# Editing an antibody Fv against a bacterial nucleotidyltransferase domain-containing protein

The starting design was an antibody Fv modelled against the helices and a strand of a bacterial nucleotidyltransferase domain-containing protein.

Target: MRSTLSTPSAYIPLILERLKQIHPYKIILYGSHAYGNPDASSDIDLLVVIDRDDIPETFREKSDLYLETVRVIRDLQKQISIDLIVHTKAMYRKFIDLGSMFSQEIVQKGIVLYETDHERVVGSGQG

Starting design: VH: EVQLVQSGAEVKKPGASVKVSCKASGYSISSQYFHWVRQAPGQGLEWIGGISPYDGFIVYRRKFQGRVTMTADTSTSTVYMELSSLRSEDTAVYYCARTILPLGIYVWGQGTLVTVSS VL: DVQVTQSPSSLSASVGDRVTITCRSSQSLLDDDGYNYLSWYLHKPGKAPQLLIYEVSIRASGVPDRFSGSGSGTDFTLTISSLQPEDFATYYCMQSNETPFTFGQGTKVEIK

Predicted starting complex, target first:
């Protein structure tokens, strides 16, 4: 048995490298690992924006979006708790436009771990 | 861990409406999909519909379309299901629930008994 | 709509018995990536349903290894290798390949 890393946050670089394999638009770390006081039981909370402009019209399409994204980190999810939000660019804009406390927290306090070169949006304010 | 806590039991007359609340607790509220499922006495589980509060996605089982409304208040982390034009066959325990990983319903509320009687 | 049918509707068993419950879907639940959208739940009166197995064979967190799932496409099985006192309950399969999600009619496992 391989000894696990001492903290869940030590997995973040590996998770990021795996998620880049699907060529996302943006990856944002939020929650306790971004701006709180995480412990060994804390989820790694990530929002992944896929480089697509559509909003899924069915539950299956929405589920497929999630499944296509999670497949590159499935083995890591067996070792540590990862909570993954998956949006297209259109879904992400709608989420930001709702202006909920949660969306504002992500915009204001989230850590952008990755952003595509050709449509880079810097981490605070509306994207 | 996220817990789902539902509002208390309701007794209604035929033709009335009922609105059941489901408050999510816990640190991380992701844009997860919330479900409503009911069980009438002596019957199995029946899916009513689902809502994703943070992207506005809603789907209702056709049988309930026109009588059911699902809403969310993200400021209080609460989802709601309202069922109108109640009939005696709507007597059931109503569960809210949420999905964590793909398409399984992982977390269930404690249930809300709705009794419809004349 | 996709229908799922469980067998048997009820069974009587003793602690330590091996129990097998089947679920058959009216349509294949297998997607292009090899995932099957089939899950199993345990339900006791007065309590919320509890997820046991998702994606056919993956145990939910905290579920003992005496519970196992198998199958693909249209035919699926839940197995309890050695029944324990806390396992007397009603079991449901559910398909989530497409909306509406549909449950089997349930299998009541009773003490003999």
């Amino acid at each position: 048995m391989r000894s696990t890393l001492s903290t869940p946050s030590a997995y973040i670089p590996l998770i990021l490298e795996r998620l880049k394999q699907i060529h996302p638009y943006k990856i944002i770390l939020y929650g306790s690992h971004a701006y709180g006081n995480p412990d060994a039981s804390s989820d790694i909370d990530l929002l992944v924006v896929i480089d697509r402009d559509d909003i899924p019209e069915t539950f299956r399409e929405k589920s497929d979006l999630y499944l296509e994204t999670v497949r590159v980190i499935r083995d890591l999810q067996k070792q540590i708790s990862i909570d993954l939000i998956v949006h297209t660019k259109a879904m992400y804009r709608k989420f930001i436009d709702l202006g909920s406390m949660f969306s504002q927290e992500i915009v204001q306090k989230g850590i952008v771990l990755y952003e595509t070169d050709h449509e880079r949006v810097v981490g605070s304010g509306q994207g | 861990e996220v817990q789902l806590v539902q509002s208390g039991a309701e007794v209604k007359k035929p033709g009335a409406s009922v609105k059941v609340s489901c408050k999510a607790s816990g640190y991380s509220i992701s844009s997860q999909y919330f479900h409503w499922v009911r069980q009438a006495p002596g019957q199995g589980l029946e899916w009513i519909g689902g809502i994703s509060p943070y992207d506005g996605f809603i789907v209702y089982r056709r049988k309930f379309q026109g009588r059911v409304t699902m809403t969310a208040d993200t400021s209080t982390s609460t989802v709601y299901m309202e069922l109108s034009s109640l009939r005696s066959e709507d007597t059931a325990v109503y569960y809210c629930a949420r999905t964590i990983l793909p398409l399984g319903i992982y977390v269930w509320g404690q249930g809300t008994l709705v009794t419809v009687s004349s | 709509d996709v229908q799922v049918t469980q067998s048997p509707s009820s069974l009587s068993a003793s602690v330590g018995d091996r129990v097998t419950i089947t679920c058959r879907s009216s349509q294949s639940l297998l997607d292009d990536d090899g995932y099957n959208y089939l899950s199993w739940y345990l339900h006791k009166p007065g309590k919320a349903p509890q997820l046991l197995i998702y994606e056919v064979s993956i145990r939910a967190s905290g579920v003992p290894d005496r519970f196992s799932g198998s199958g693909s496409g249209t035919d699926f099985t839940l197995t309890i290798s050695s029944l324990q006192p806390e396992d007397f309950a009603t079991y449901y399969c559910m398909q989530s390949n497409e909306t509406p999600f549909t449950f089997g009619q349930g299998t009541k496992v009773e003490i003999k």

Binder residues are labelled heavy or light, and numbering is sequential along each chain. Heavy Tyr33, His35 and Phe57 and light Thr99 and Phe101 gathered around target Phe59. Heavy Asp55 paired with target Lys62, while light-chain loops met target Arg60, Asp64, Leu67 and Arg74.

Structures and outcomes alike were in silico predictions, not measurements. Each mutant was compared with the baseline, the best design up to that point.

## Heavy Tyr27→Leu and Tyr33→Gln

The predicted effect of these CDR-H1 edits was negative. Heavy Tyr27 had only grazed target Tyr35, whereas heavy Tyr33 had rested against target Phe59. Losing that aromatic pairing may have mattered, but the mutant could not be placed reliably.

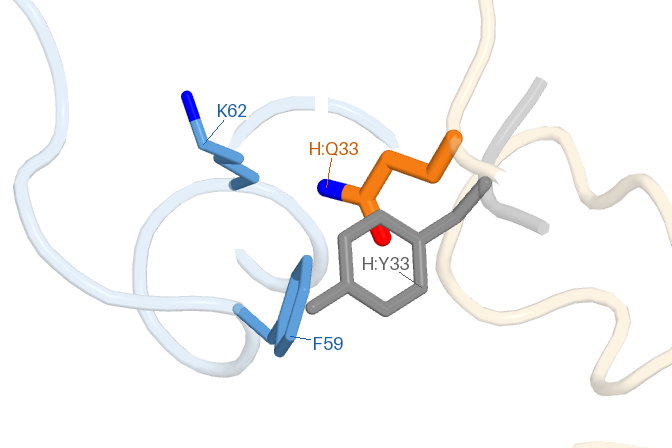
Heavy Tyr33→Gln near target Phe59 and Lys62, with the old side chain gray, the new orange and target residues blue. Dashes in these pictures mark polar contacts in a single prediction; only those that persist from model to model count as bonds in the text.

## Light Asp31→Tyr and Glu98→Asp

This pair had a positive predicted effect and entered the baseline. In CDR-L1, light Asp31 had sat near the similarly charged target Asp64. Tyrosine instead hydrogen-bonded to target Asp64 and the Arg60 backbone, and packed against Arg60 and Leu67. Relief of repulsion probably helped, although light Asp98 also gained contact with target Arg60.

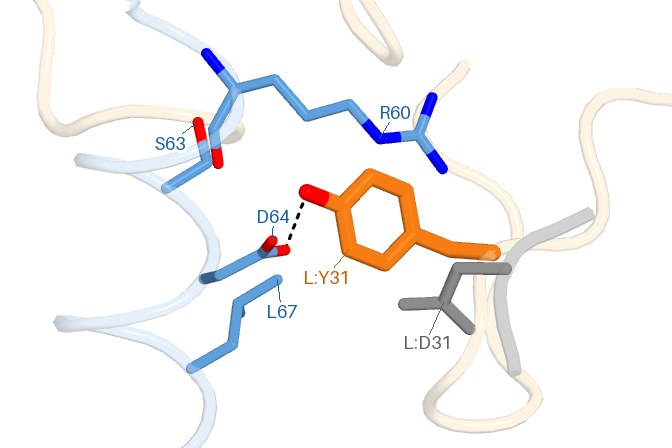
Light Asp31→Tyr with target Arg60, Asp64 and Leu67.

## Heavy Asp55→Gln and light Tyr35→Asp

Here the predicted effect was negative. The neutral heavy Gln55, in CDR-H2, lost a salt bridge to target Lys62 and a backbone hydrogen bond with Lys94. Light position 35 traded packing against target Arg74 for a salt bridge, which apparently did not compensate.

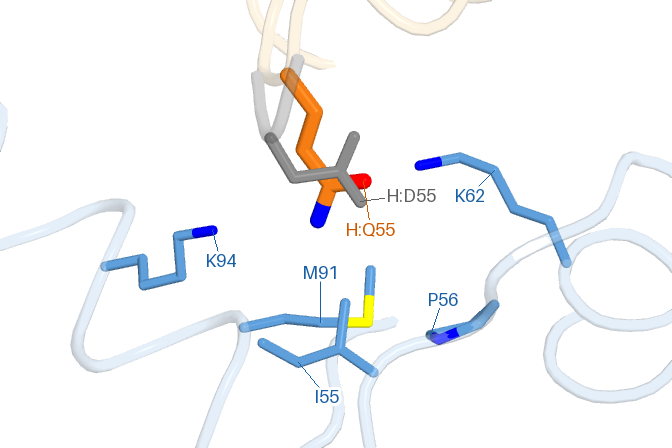
Heavy Asp55→Gln with target Lys62, Met91 and Lys94.

## Heavy Ile51→Arg and Val59→Pro, light Asp98→Ile

Together, these edits were negative in predicted effect. Heavy Pro59 gave up valine's contact with target Phe59, and light Ile98 lost touch with target Arg60. Neither residue at heavy position 51 engaged the target steadily, so any influence there was presumably indirect.

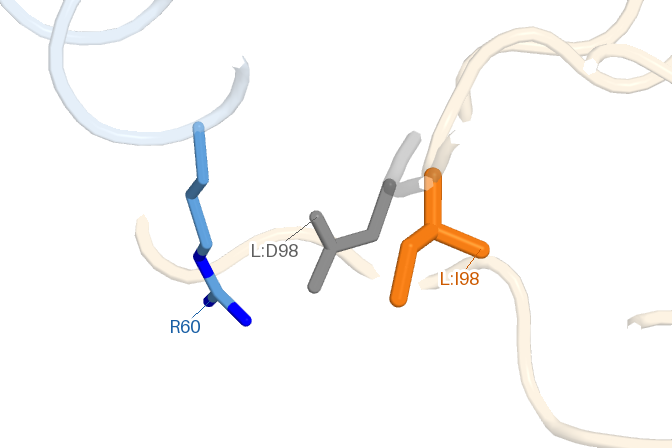
Light Asp98→Ile with target Arg60.

## Heavy Ser30→Gly and light Glu55→Asp

The predicted effect was neutral, and the baseline stood. Heavy position 30 remained marginal beside target Phe102. In CDR-L2, the shorter light Asp55 kept the salt bridge to target Arg74, suggesting that either acid could reach.

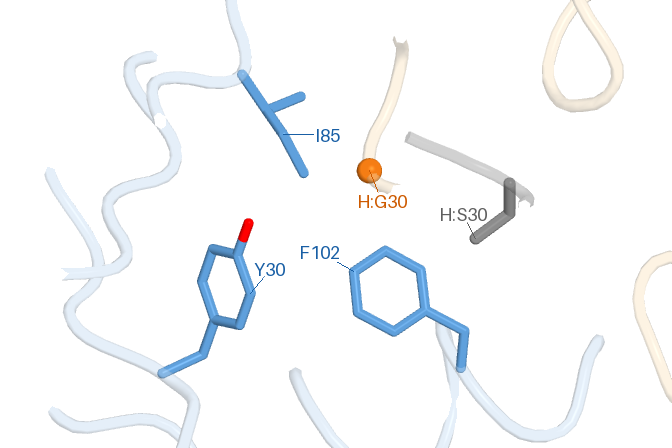
Heavy Ser30→Gly near target Ile85 and Phe102, with the old binder overlaid on the new pose.

## Heavy Ser31→Thr and Tyr54→His

These edits left predicted binding about the same and were not kept. Heavy Thr31 retained target Ile85 and added Phe102, while heavy His54 retained target His87 but lost Phe95. Light Asp98 also reached target Phe59. Gains and losses may have cancelled.

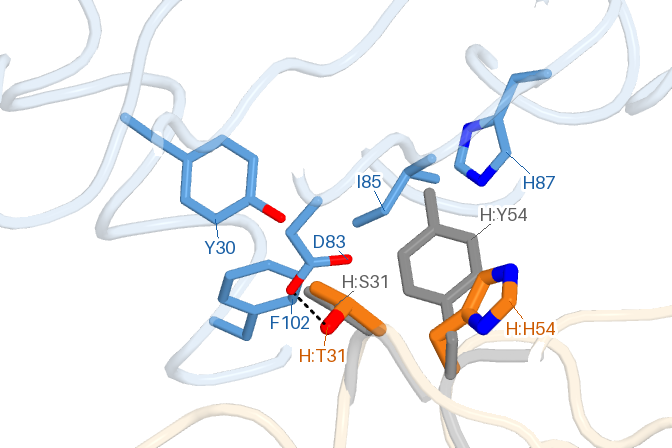
Heavy Tyr54→His and Ser31→Thr, overlaid near target Ile85, His87 and Phe102.

## Heavy Ser30→Asn and Leu101→Pro

A neutral predicted effect left the baseline in place. Heavy Asn30 packed against target Phe95 and Phe102 and hydrogen-bonded to Ser100. In CDR-H3, heavy Pro101 preserved contact with target Phe59, joined by heavy Pro102. The contacts did not explain the lack of gain.

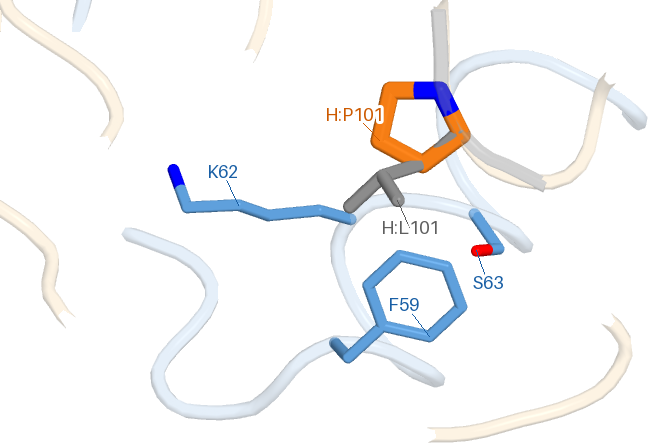
Heavy Leu101→Pro with target Phe59, Lys62 and Ser63.

## Heavy Gly50→Tyr and Tyr54→Phe, light Asp98→Tyr

The prediction for this mutant was negative. Heavy Tyr50 gained packing against target Phe59 as heavy Phe57 lost it, perhaps through crowding. Heavy Phe54 exchanged target His87 and Phe95 for Met91, and light Tyr98 left target Arg60.

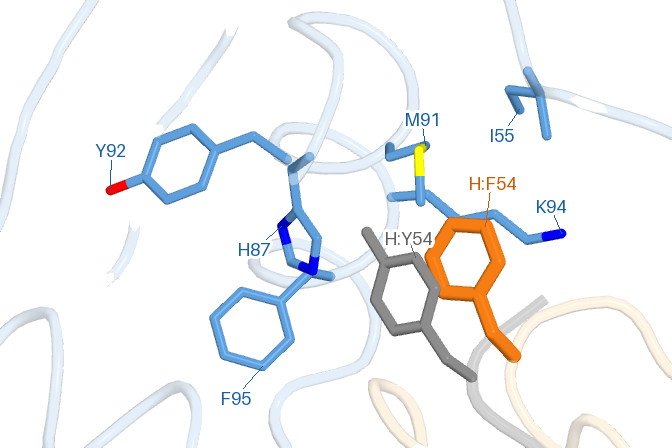
Heavy Tyr54→Phe with target His87, Met91 and Phe95.

## Heavy Ser28→His, Phe57→Glu and Leu101→Thr

The net predicted effect was neutral, and the edits were dropped. In a shifted pose, heavy Glu57 still lay against target Thr58 and Phe59, adding a hydrogen bond to the Phe59 backbone and a salt bridge to Lys62. Heavy His28 stayed on target Phe102, but heavy Thr101 lost target Phe59, possibly offsetting those gains.

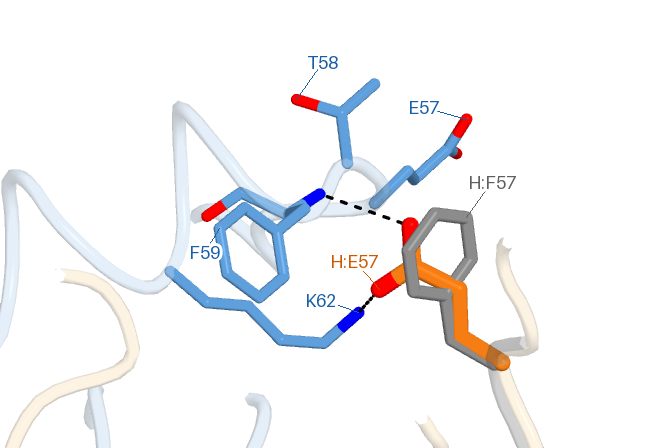
Heavy Phe57→Glu, overlaid near target Thr58, Phe59 and Lys62.

## Heavy Tyr33→Trp and Tyr54→His

The predicted effect was positive, and both edits were carried forward. Heavy Trp33 presented a larger ring system to the same target residues, Phe59 and Lys62. Heavy His54 left target Phe95, packed against Ile85, His87 and Phe102, and hydrogen-bonded to His87. The pose shifted, bringing heavy Leu103 onto target Ser63 and Leu67. Because this histidine had appeared in a neutral mutant, its value may have depended on its neighbours.

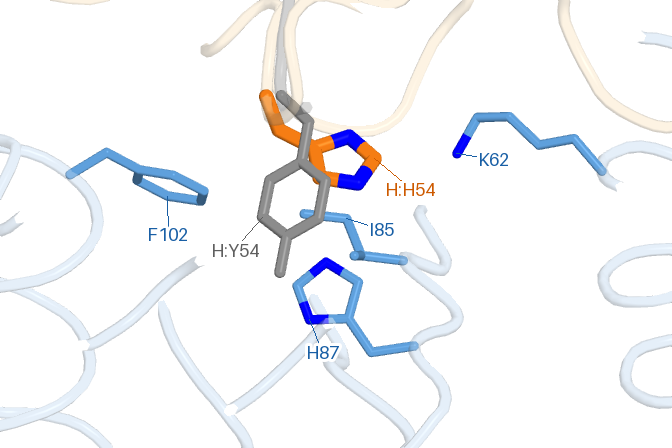
Heavy Tyr54→His, overlaid near target Ile85, His87 and Phe102.

## Heavy Leu101→Tyr, light Asp32→Trp and Tyr37→Met

This combination had a negative predicted effect. Heavy Tyr101 moved from target Tyr66 to Phe59 and Ser63. Light Trp32 packed broadly and hydrogen-bonded to target Asp64 but forfeited the Arg60 salt bridge, while light Met37 lost the hydrogen bond to target Arg74. Extra packing seemed a poor substitute for polar partners to these arginines.

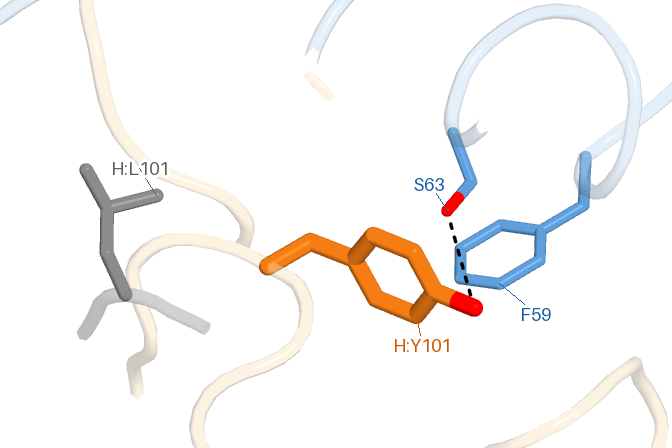
Heavy Leu101→Tyr, overlaid near target Phe59 and Ser63.

## Heavy Ser31→Lys, Trp33→Tyr and Leu101→Pro

The effect on predicted binding was negative. Heavy Lys31 formed salt bridges with target Asp45 and Asp83, and heavy Pro101 reached target Phe59. However, heavy Tyr33 lacked tryptophan's contact with that phenylalanine, and heavy Leu103 left target Ser63 and Leu67. The lost packing may have outweighed the new charge pairs.

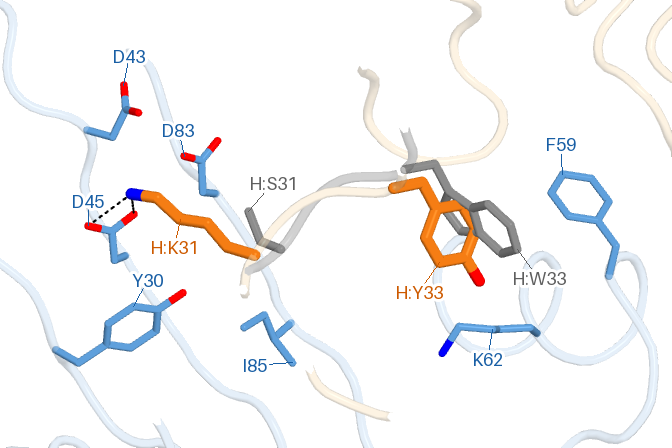
Heavy Ser31→Lys and Trp33→Tyr with target Asp45, Phe59, Lys62 and Asp83.

## Heavy His54→Met and Pro102→Gln, light Asp32→Asn

For these edits, the computed effect was negative. Heavy Met54 reached target Phe95 but lost Ile85, Phe102 and the His87 hydrogen bond. Uncharged light Asn32 could not sustain the salt bridge to target Arg60. A new hydrogen bond from heavy Gln102 to target Ser63 apparently fell short of compensating.

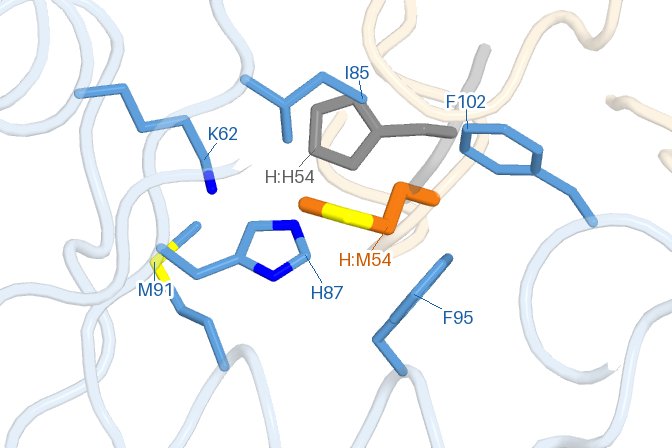
Heavy His54→Met with target Ile85, His87, Phe95 and Phe102.

## Heavy Ser30→Asn, Ser52→Gln and Leu101→Pro

A positive predicted effect made this mutant the baseline. Heavy Gln52 hydrogen-bonded to target Lys62, which the shorter serine had scarcely reached. Heavy Asn30 stayed on target Phe102, heavy Pro101 only brushed target Tyr66, and heavy His54 gained target Phe95. The other two edits had been neutral together, which pointed to the glutamine, although that comparison used a different baseline.

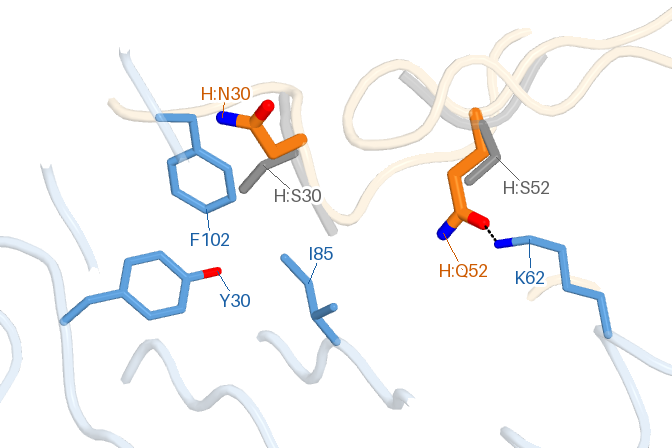
Heavy Ser30→Asn and Ser52→Gln with target Lys62 and Phe102.

## Heavy Tyr27→Phe and Asp55→Arg, light Tyr31→Leu

The predicted effect was strongly negative. No dependable pose emerged, leaving only the old contacts as a guide. Heavy Arg55 reversed the charge that had complemented target Lys62, and the light Leu31 side chain could not hydrogen-bond to target Arg60 or Asp64. Both were plausible causes, whereas heavy Tyr27 had been peripheral.

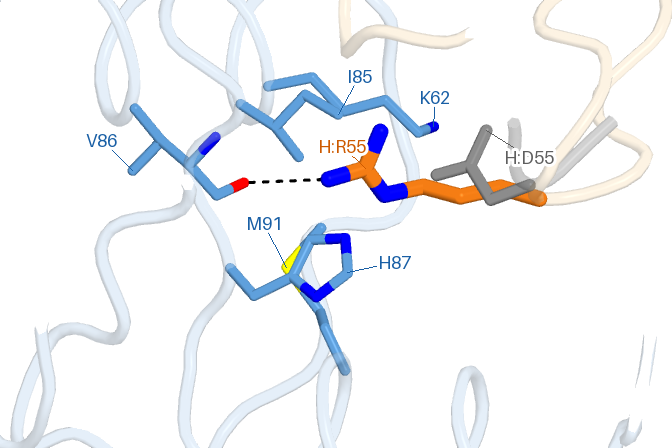
Heavy Asp55→Arg with target Lys62, His87 and Met91.

## Heavy Pro102→Ser and light Asn97→Tyr

This pair's predicted effect was negative. Heavy Ser102 lost proline's packing against target Tyr66. Light Tyr97 gained a backbone hydrogen bond with target Arg60, but that arginine lost its hydrogen bond to light Tyr31 and its salt bridge to light Asp32, probably an unfavourable trade.

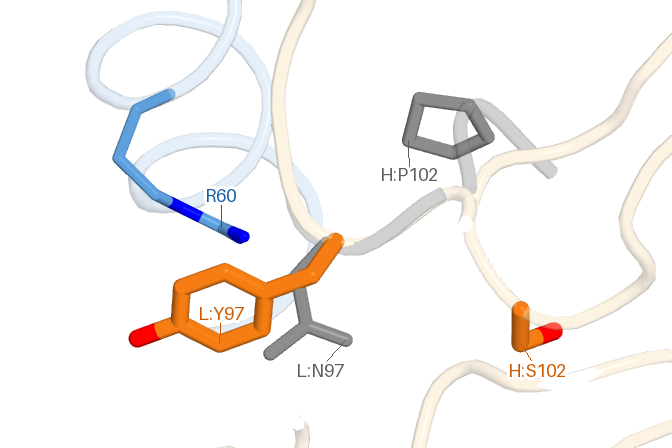
Heavy Pro102→Ser and light Asn97→Tyr, overlaid near target Arg60.

## Heavy His54→Gly and light Asp98→Pro

These edits had a large negative predicted effect. Lacking a side chain, heavy Gly54 left target Ile85, His87 and Phe102 and merely grazed Phe95. Light Pro98 lost only faint contacts but may have distorted its loop. Other light-chain links to target Arg60 and Arg74 also disappeared.

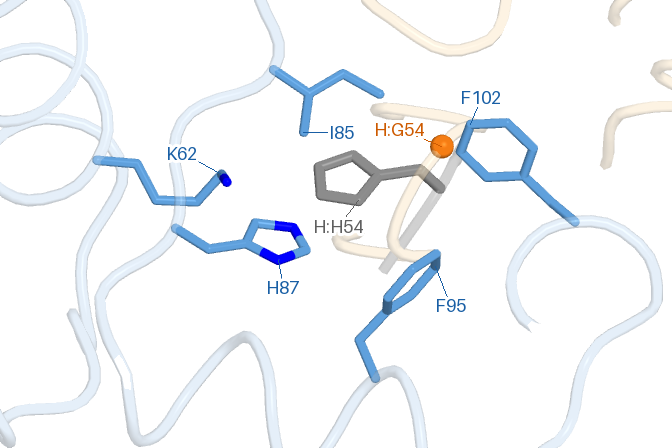
Heavy His54→Gly with target Ile85, His87, Phe95 and Phe102.

## The retained edits

The best design combined light Asp31→Tyr and Glu98→Asp with heavy Ser30→Asn, Tyr33→Trp, Ser52→Gln, Tyr54→His and Leu101→Pro. Its predicted binding was far better than the starting design's, and its interface was modelled with confidence.

Final design: VH: EVQLVQSGAEVKKPGASVKVSCKASGYSINSQWFHWVRQAPGQGLEWIGGIQPHDGFIVYRRKFQGRVTMTADTSTSTVYMELSSLRSEDTAVYYCARTIPPLGIYVWGQGTLVTVSS VL: DVQVTQSPSSLSASVGDRVTITCRSSQSLLYDDGYNYLSWYLHKPGKAPQLLIYEVSIRASGVPDRFSGSGSGTDFTLTISSLQPEDFATYYCMQSNDTPFTFGQGTKVEIK

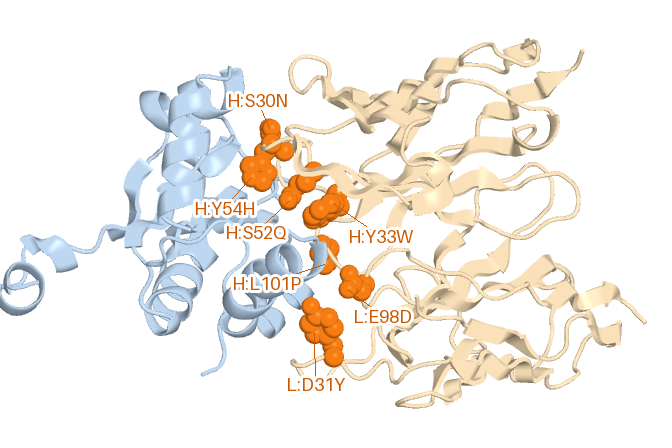
The final complex, with the target pale blue, the binder pale orange and side chains that differ from the start as orange spheres.

The predictions favoured enclosing target Phe59 with aromatic and nonpolar side chains, notably heavy Trp33, Phe57 and Leu103 and light Phe101. Beside target Ile85, His87, Phe95 and Phe102, they favoured heavy His54, a ring able both to pack and to hydrogen-bond.

The target's basic residues were best met by acids and hydrogen-bonding groups: heavy Asp55 and Gln52 for Lys62, light Tyr31 and Asp32 for Arg60, and light Asp33, Tyr37 and Glu55 for Arg74. Heavy positions 30 and 101 tolerated several side chains.

Although edits were never tested singly, the predictions argued against an acid at light position 31, removing the charge of heavy Asp55 or light Asp32, and stripping the rings from heavy positions 33 or 54. New bulk or salt bridges generally brought no predicted gain when established contacts were lost with them.